Nanobody variants against an Archaeoglobaceae polymer-forming cytoskeletal protein

The target is a polymer-forming cytoskeletal protein from Archaeoglobaceae, or possibly one domain of it.

Target sequence: MKKYRLSRDRKTLIVAKDSIVDKHLRFEGSILAGIMATFWGNVEAKEVRLAGRNFVGGDIICKRAIVGPKTEFGRIVASGNVVIFPKCKGRYVQADSVIIKEGCVIGAVRANRIIIDGLAKIGQLEGGKIIASREL

Starting nanobody, numbered sequentially rather than by an antibody scheme: EVQLVESGGGVVQPGGSLRLSCAASGFSVSDHDMAWYRQAAGIERELIAAIAYTGRITYVDSVKGRFTISRDNSENTMYLQMNSLRAEDTGLYYCATKIRIGPPITRAYWGQGTLVTVSS

This is the structural model for those sequences.
Amino acid sequence: MKKYRLSRDRKTLIVAKDSIVDKHLRFEGSILAGIMATFWGNVEAKEVRLAGRNFVGGDIICKRAIVGPKTEFGRIVASGNVVIFPKCKGRYVQADSVIIKEGCVIGAVRANRIIIDGLAKIGQLEGGKIIASREL
Amino acid sequence: EVQLVESGGGVVQPGGSLRLSCAASGFSVSDHDMAWYRQAAGIERELIAAIAYTGRITYVDSVKGRFTISRDNSENTMYLQMNSLRAEDTGLYYCATKIRIGPPITRAYWGQGTLVTVSS
């Protein structure tokens, strides 16, 4: 069974669904993780896209991240935009802009712009502009 | 000081059971991701089971349905219940935790290991 696949243009590393990665993963480009892929080390790339139900025990270090629904993560440190889909759990998110969807539980979020789209539980918020569609 | 001490290893027949313990000090087992690794002679340590700070549990395919990871926060101890043991389960069993210092710095801490021998 192949855990990794490289896209034809060699700019995307694809991690197969249900894979368990216990090493640090660094790729100059995009990492696309299939459903339920699990990472016990860091994940570092220009873009990180998690399809959903993932676990990342290490840090996600990137320019941009898309965190699919029901994903559990430690820390996300991004220089650009992060989108966190519904029902995710995490310790910490730092980004330029963060969108947090319904049902997320996050310890702390620090960004210049924070958009909370739905009901979420966030322990600490630090941002230049915070927009919430529902009571925090 | 972070310390992890494994216990509960021993000699058992195929089909038997053992319960391993990992007593932790210097940190709380409820606040950190913790894992069991095993090392057979001549190969690298392999992850076999893990429990995240969120309570999410991961098993590798070779142990699914036979092993159960758990933790007891009041005893600050992680456990591995091993049932239906097979000869290929023989090896040194280590508990481990990774403590985040700062991105990308994560420091791994390991116990000394406890030996499990499954022999017919």
């Amino acid at each position: 069974m192949k855990k990794y696949r490289l896209s034809r243009d060699r700019k995307t590393l694809i991690v197969a669904k249900d894979s368990i990665v216990d090493k640090h993963l660094r790729f100059e480009g995009s990492i696309l993780a299939g459903i339920m892929a699990t990472f016990w080390g860091n994940v570092e790339a220009k873009e990180v896209r998690l399809a959903g139900r993932n676990f990342v025990g290490g840090d996600i270090i990137c320019k941009r991240a898309i965190v699919g629904p029901k994903t559990e993560f430690g820390r996300i440190v991004a220089s650009g935009n992060v989108v966190i889909f519904p029902k995710c759990k995490g310790r910490y998110v730092q980004a330029d802009s963060v969108i947090i969807k319904e049902g997320c539980v996050i310890g702390a979020v620090r960004a210049n712009r924070i958009i909370i789209d739905g009901l979420a539980k966030i322990g600490q918020l630090e941002g230049g502009k915070i927009i919430a569609s529902r009571e925090l | 000081e972070v310390q992890l001490v494994e216990s509960g290893g021993g000699v058992v027949q195929p089909g038997g059971s053992l319960r391993l313990s990992c007593a932790a000090s210097g940190f709380s087992v409820s606040d950190h991701d913790m894992a069991w690794y095993r090392q057979a002679a001549g190969i690298e340590r392999e992850l076999i089971a893990a429990i995240a700070y969120t309570g999410r549990i991961t098993y590798v395919d070779s142990v699914k349905g036979r092993f159960t990871i758990s933790r007891d926060n009041s005893e600050n101890t992680m456990y591995l219940q091993m049932n239906s043991l097979r000869a290929e389960d023989t090896g040194l069993y280590y508990c481990a935790t990774k403590i985040r210092i700062g991105p990308p710095i994560t420091r791994a801490y390991w116990g000394q290991g406890t030996l499990v021998t499954v022999s017919s």

All structures and binding changes here are computational predictions, and none is measured.

1. In the starting binder, the first baseline, His32 grazes target Arg91 and Ala52 rests on target Phe55. Binder Arg100 forms a salt bridge with target Asp59 and hydrogen-bonds to the Gly57 backbone, close to the like charges of Arg75 and Arg91. Is H32R + A52L + R100L likely to strengthen binding? Result: No, it is predicted to weaken binding greatly. The variant has no reliable pose. A lost salt bridge or crowding at Phe55 could be responsible, but the substitutions cannot be judged separately.

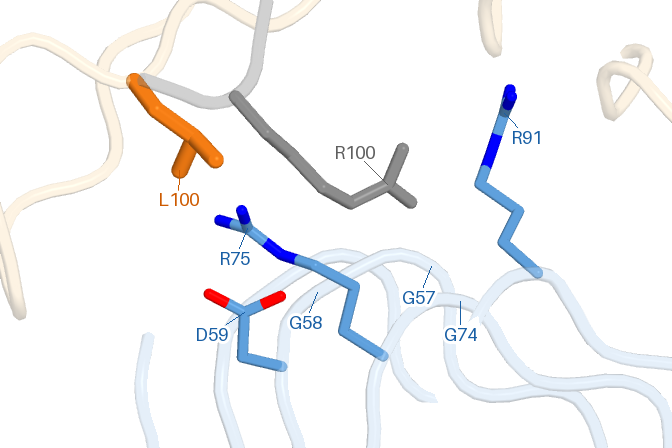
R100L overlaid on the baseline pose near target Gly57, Asp59, Arg75 and Arg91, with the old side chain gray, the new one orange and target residues blue. The close-ups each come from a single predicted structure, whose polar contacts are dashed; the text goes by what most predictions agree on, which may be fewer bonds.

2. Binder Tyr53 lies against target Arg91 and hydrogen-bonds to its backbone and that of Phe73. Binder Gly102 grazes target Arg75, while binder Pro104 rests on target Ile61 and makes a backbone hydrogen bond to Asn42. Would dropping Y53G + G102P + P104L from the panel mean missing a better binder? Result: No, predicted binding declines sharply. The model cannot place this variant with confidence. Removing the aromatic ring and moving a proline may disturb CDR2 and CDR3 together.

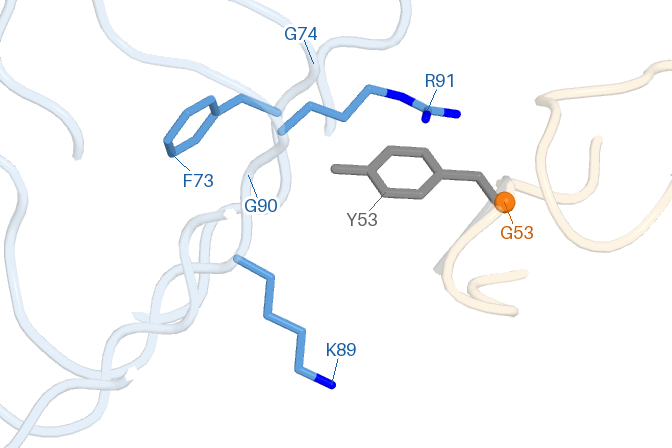
Y53G overlaid on the baseline pose near target Phe73 and Arg91.

3. Binder Arg56 lies against target Phe55 and Glu72 and hydrogen-bonds to the backbone of Arg53 and Asn54. Binder Pro104 meets target Asn42 and Ile61, and binder Ile105 brushes target Arg75. Does R56K + P104Q + I105G favor or disfavor binding? Result: It strongly disfavors modelled binding. No dependable pose emerges. Lysine keeps the charge but may not reproduce arginine's hydrogen bonds, and the other substitutions could make CDR3 too flexible.

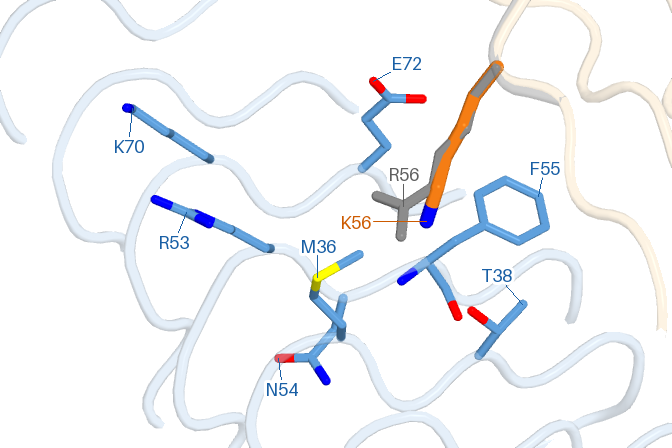
R56K overlaid on the baseline pose near target Arg53, Asn54, Phe55 and Glu72.

4. In the binder's CDR2, Ala50 and Thr58 sit against target Trp40. Thr58 also contacts target Ile20, which binder Tyr59 only brushes. Is it correct to say that A50S + T58S + Y59A outperforms the baseline? Result: No, it is predicted to underperform. Its contacts are uncertain, but the serines plausibly offer less nonpolar surface to Trp40 and Ile20.

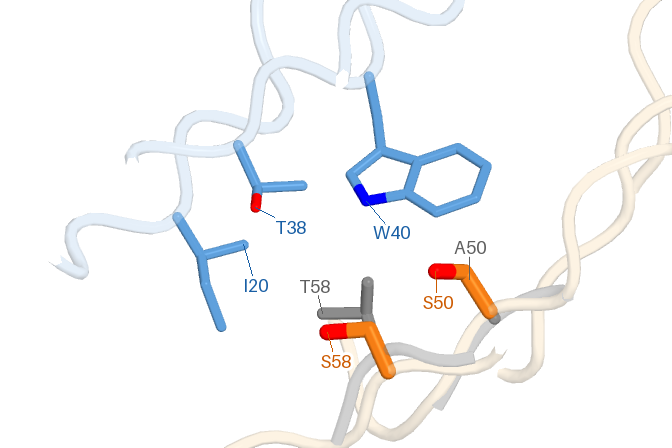
A50S + T58S overlaid on the baseline pose near target Ile20, Thr38 and Trp40.

5. The backbone of binder Asp31 hydrogen-bonds to target Arg91, and binder Asp33 rests on target Trp40. Binder Arg56 reaches target Arg53, Asn54, Phe55 and Glu72. Would swapping the baseline for D31Y + D33S + R56N improve the design? Result: No, the prediction is a large setback. The variant cannot be placed reliably. The shorter side chains at 33 and 56 may leave the target's aromatic patch less well covered.

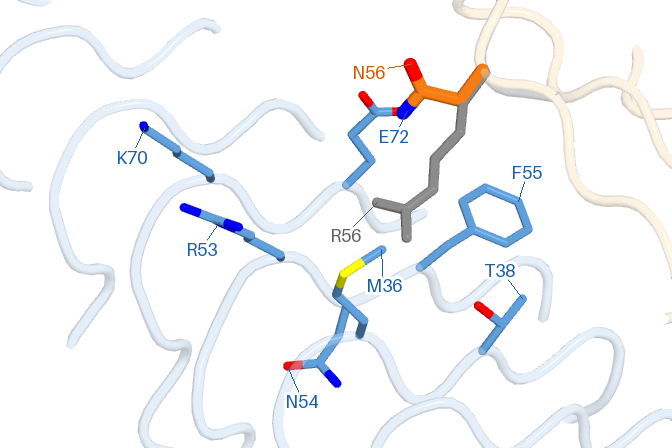
R56N overlaid on the baseline pose near target Arg53, Asn54, Phe55 and Glu72.

6. Ile101, in the binder's CDR3, makes only glancing contact with target Arg75. True or false: relative to the baseline, I101L would favor binding. Result: True, predicted binding improves, and this variant becomes the baseline. The Leu101 backbone hydrogen-bonds to Arg75, while binder Arg100 gains contact with target Arg91 and loses its salt bridge to Asp59. Because the new bond uses the backbone, a small shift of the loop is a plausible explanation.

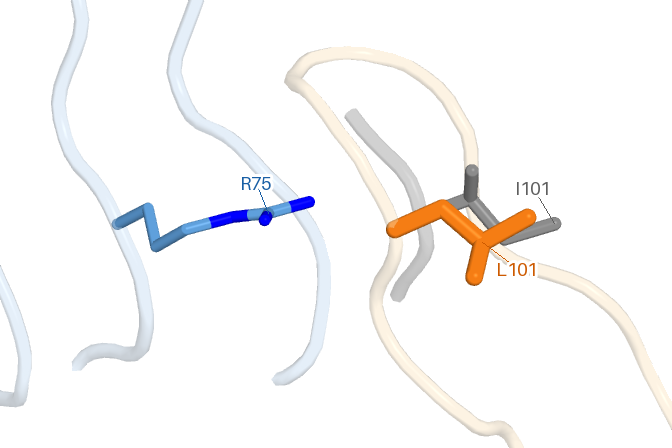
I101L beside target Arg75.

7. Ile51, in the binder's CDR2, scarcely reaches target Trp40. Is I51W likely to strengthen binding? Result: No, binding is expected to be much weaker. The model finds no trustworthy pose. This position usually faces into the nanobody fold, so a bulky tryptophan may displace the neighbors that meet the target.

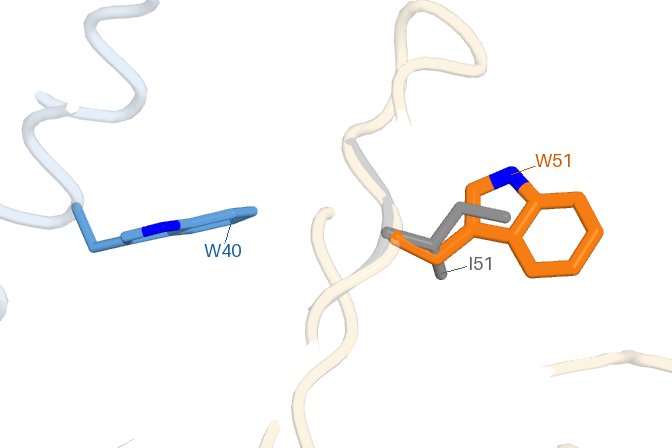
I51W beside target Trp40.

8. Pro103, in the binder's CDR3, nestles against target Arg75 and Val77. Would leaving P103R off the panel mean missing a better binder? Result: No, computed binding declines. Arg103 only grazes Arg75. Binder Arg100 also stops packing against target Arg75 and Arg91, and binder Thr58 loses target Trp40. Another positive charge beside these target arginines probably unsettles the loop.

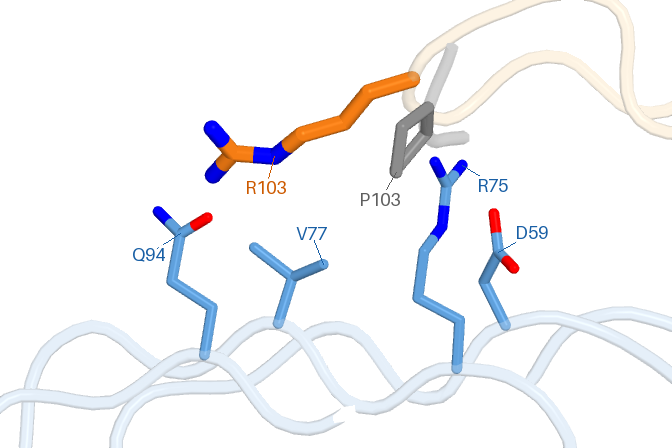
P103R near target Asp59, Arg75 and Val77.

9. Binder Asp33 contacts target Trp40, while binder Pro103 and Pro104 cover target Arg75, Val77 and Ile61. Does D33H + P103D + P104F favor or disfavor binding? Result: It disfavors binding in the prediction. His33 lies against target Trp40, Phe55 and Gly57 and hydrogen-bonds to the Gly57 backbone. Phe104 keeps Ile61, but Asp103 has no stable partner. Despite added packing elsewhere, binder Tyr53 and Arg100 lose their hydrogen bonds to the target backbone. These losses may outweigh the gains, though not every substitution need be harmful.

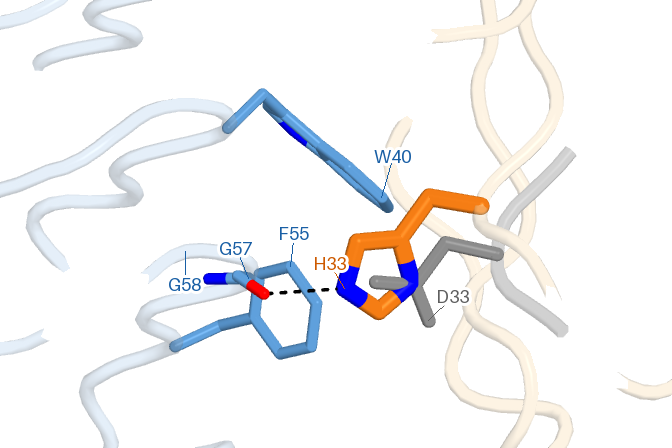
D33H near target Trp40, Phe55 and Gly57.

10. Binder Asp33 rests on target Trp40, and binder Lys98 hydrogen-bonds to that residue's backbone. Binder Arg56 contacts target Phe55, Glu72 and the backbone of Arg53 and Asn54. Is it correct to say that D33H + R56F + K98R outperforms the baseline? Result: Yes, it is predicted to bind better, and all three substitutions are carried forward. His33 keeps Trp40 and hydrogen-bonds to the target's Gly57 backbone, Phe56 covers target Thr38, Trp40 and Phe55, and Arg98 bonds to the backbone of both target Asp22 and Trp40. Among other shifts, binder Tyr37 gains a hydrogen bond to Asp22, while binder Asp31 loses its bond to target Arg91. Fuller enclosure of Trp40 may explain the gain, which belongs to the set as a whole.

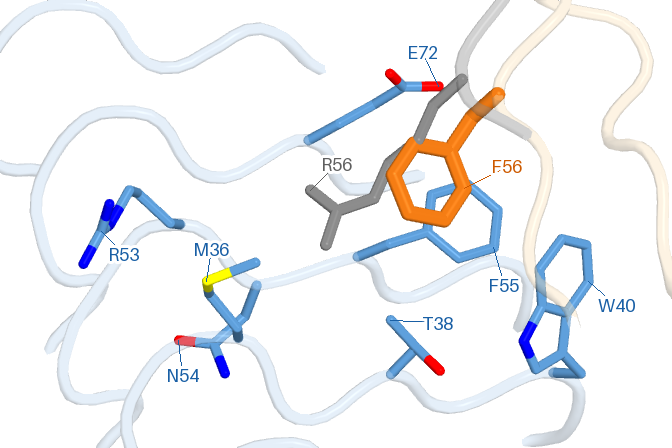
R56F near target Thr38, Trp40, Phe55 and Glu72.

11. Binder Phe56 covers target Thr38, Trp40 and Phe55, binder Pro104 meets target Asn42 and Ile61, and binder Thr106 skims target His24. Would replacing the baseline with F56Y + P104A + T106S improve the design? Result: No, it is a major setback for predicted binding. Tyr56 and Ser106 keep the same partners, while Ala104 retains the backbone bond to Asn42 but loses Ile61. Binder Tyr53 loses its hydrogen bond to target Arg91, and binder Pro103 slips off target Arg75. Thinner CDR3 packing is a likely contributor.

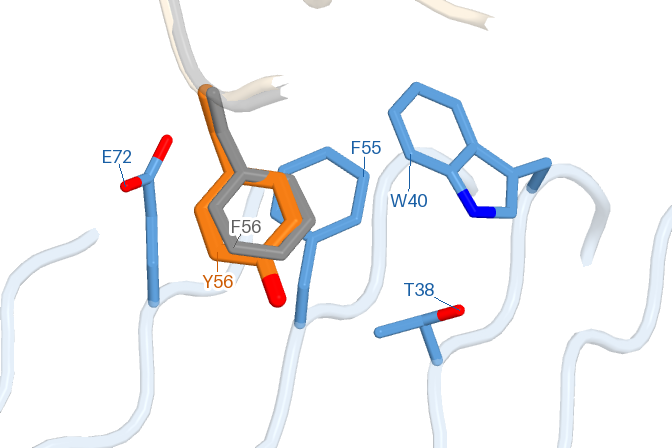
F56Y near target Thr38, Trp40 and Phe55.

12. Binder Tyr53 lies along target Arg91 and hydrogen-bonds to it. Binder Phe56 sits on target Thr38, Trp40 and Phe55, and binder Pro103 on target Arg75. True or false: Y53I + F56I + P103A would favor binding. Result: False, it is predicted to disfavor binding heavily. No convincing pose is found. Branched isoleucines may be poor replacements for flat rings on these surfaces, even though they are hydrophobic.

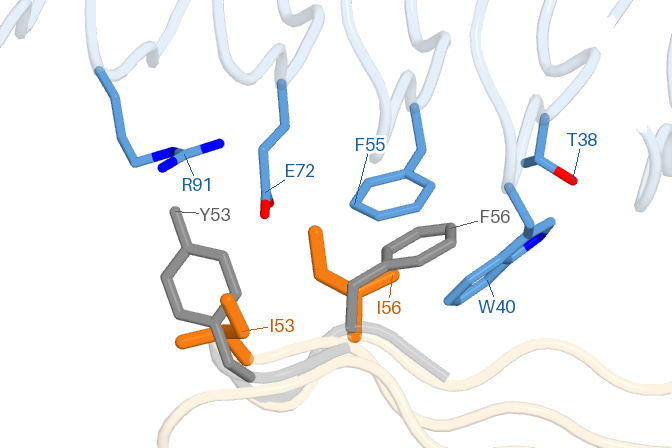
Y53I + F56I overlaid on the baseline pose near target Trp40, Phe55 and Arg91.

13. Arg98, in the binder's CDR3, hydrogen-bonds to the backbone of target Asp22 and Trp40. Is R98T likely to strengthen binding? Result: No, modelled binding is far weaker. Thr98 makes no lasting contact, and binder Pro104 loses target Ile61. Threonine is probably too short to reach the target backbone, which suggests that the arginine anchors the loop.

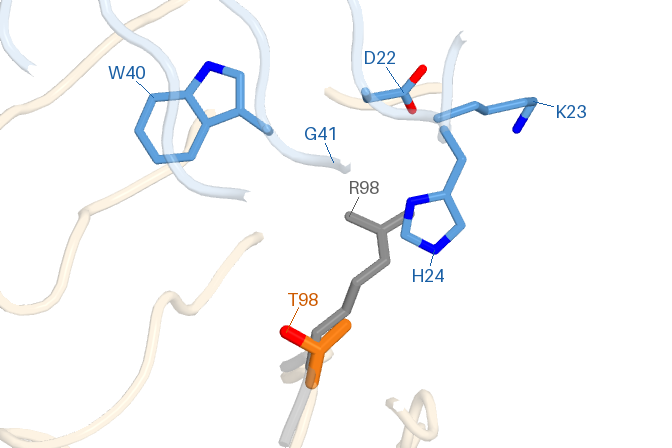
R98T near target Asp22, His24 and Trp40.

14. In the current baseline, binder Leu101 has no stable target contact. Binder Pro103 rests on target Arg75, and binder Pro104 meets target Ile61 and Asn42. Would dropping L101I + P103Q + P104F from the panel mean missing a better binder? Result: Yes, it is predicted to bind far better and becomes the baseline. The restored Ile101 also lacks a partner, and the Gln103 backbone hydrogen-bonds to Arg75. Phe104 keeps the Asn42 bond while spreading over target Asp59, Ile61 and Val77. This broader packing may help, but Phe104 also appears in the poorer variant 9, so any benefit seems to depend on context, perhaps including residue 103.

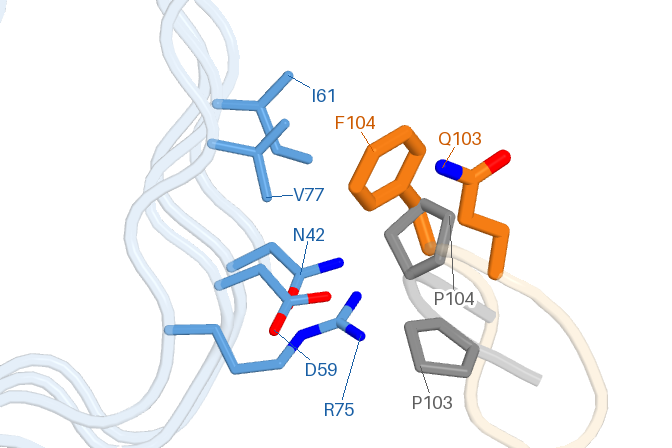
P103Q + P104F near target Asn42, Asp59, Ile61, Arg75 and Val77.

15. Binder Phe56 still lies across target Thr38, Trp40 and Phe55. Does F56R, a return to the starting residue, favor or disfavor binding? Result: It strongly disfavors predicted binding. Arg56 bonds to the backbone of target Arg53 and Asn54, forms a salt bridge with Glu72 and keeps Phe55, but gives up Thr38 and Trp40. Binder Phe104 also loses target Asn42 and Asp59. With this position isolated, aromatic packing appears to be worth more than the added polar contacts.

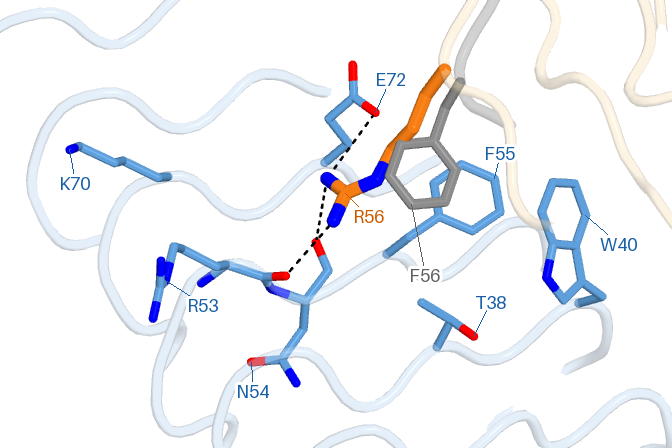
F56R near target Trp40, Arg53, Asn54, Phe55 and Glu72.

16. Binder Tyr53 engages target Arg91, and binder Tyr59 brushes target Ile20. Binder Arg98 lies against target His24 and bonds to the backbone of Asp22 and Trp40. Is it correct to say that Y53T + Y59N + R98L outperforms the baseline? Result: No, its computed binding is far poorer. The pose is too uncertain to interpret. Leucine cannot make arginine's side-chain hydrogen bonds, consistent with variant 13, and losing the Tyr53 ring may add to the cost.

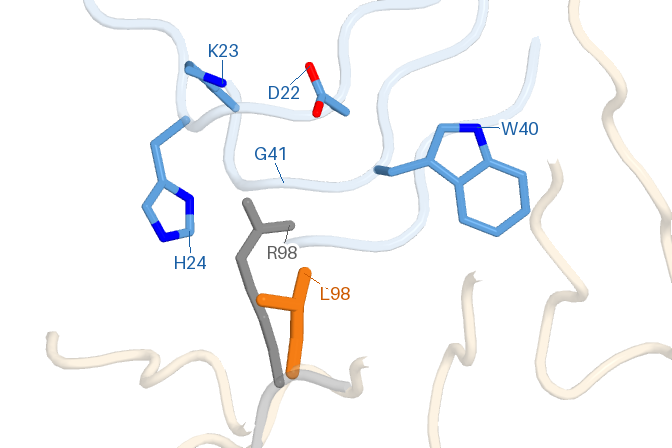
R98L overlaid on the baseline pose near target Asp22, His24 and Trp40.

The best design overall is variant 14, predicted to bind far better than the start and modelled with a confident interface. It carries D33H + R56F + K98R + P103Q + P104F, with position 101 back at isoleucine.

Final sequence: EVQLVESGGGVVQPGGSLRLSCAASGFSVSDHHMAWYRQAAGIERELIAAIAYTGFITYVDSVKGRFTISRDNSENTMYLQMNSLRAEDTGLYYCATRIRIGQFITRAYWGQGTLVTVSS

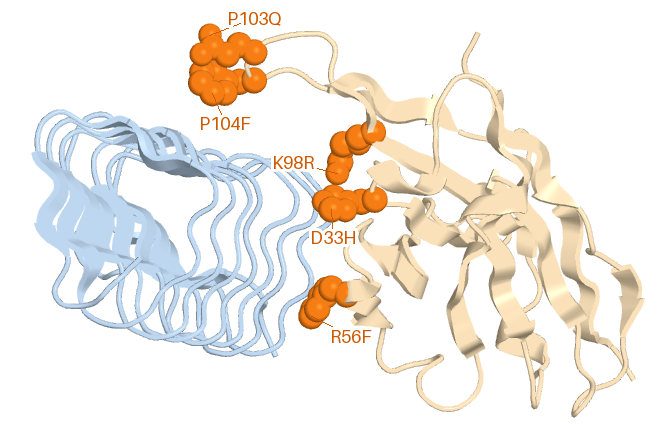
The whole final complex, with the target pale blue, the binder pale orange and side chains that differ from the start as orange spheres.

The predictions favor a binder that covers target Trp40 and Phe55 while anchoring CDR3 alongside them. Single substitutions give the clearest support to binder Phe56, a flat ring on that patch, and Arg98, a long hydrogen-bond donor reaching the target backbone. Binder His33, Thr58 and the small Ala50 and Ala52 complete the packing around Trp40.

Combined substitutions give less direct support to binder Tyr53 against target Arg91, binder Arg100 near target Asp59, and a neutral Gln103 next to an aromatic Phe104 that covers target Ile61 and Val77. The predictions argue against tryptophan at binder position 51, arginine at 56, a short side chain at 98 and a positive charge at 103. More tentatively, they also disfavor aspartate at 103, a small residue at 104 and loss of the ring at 53.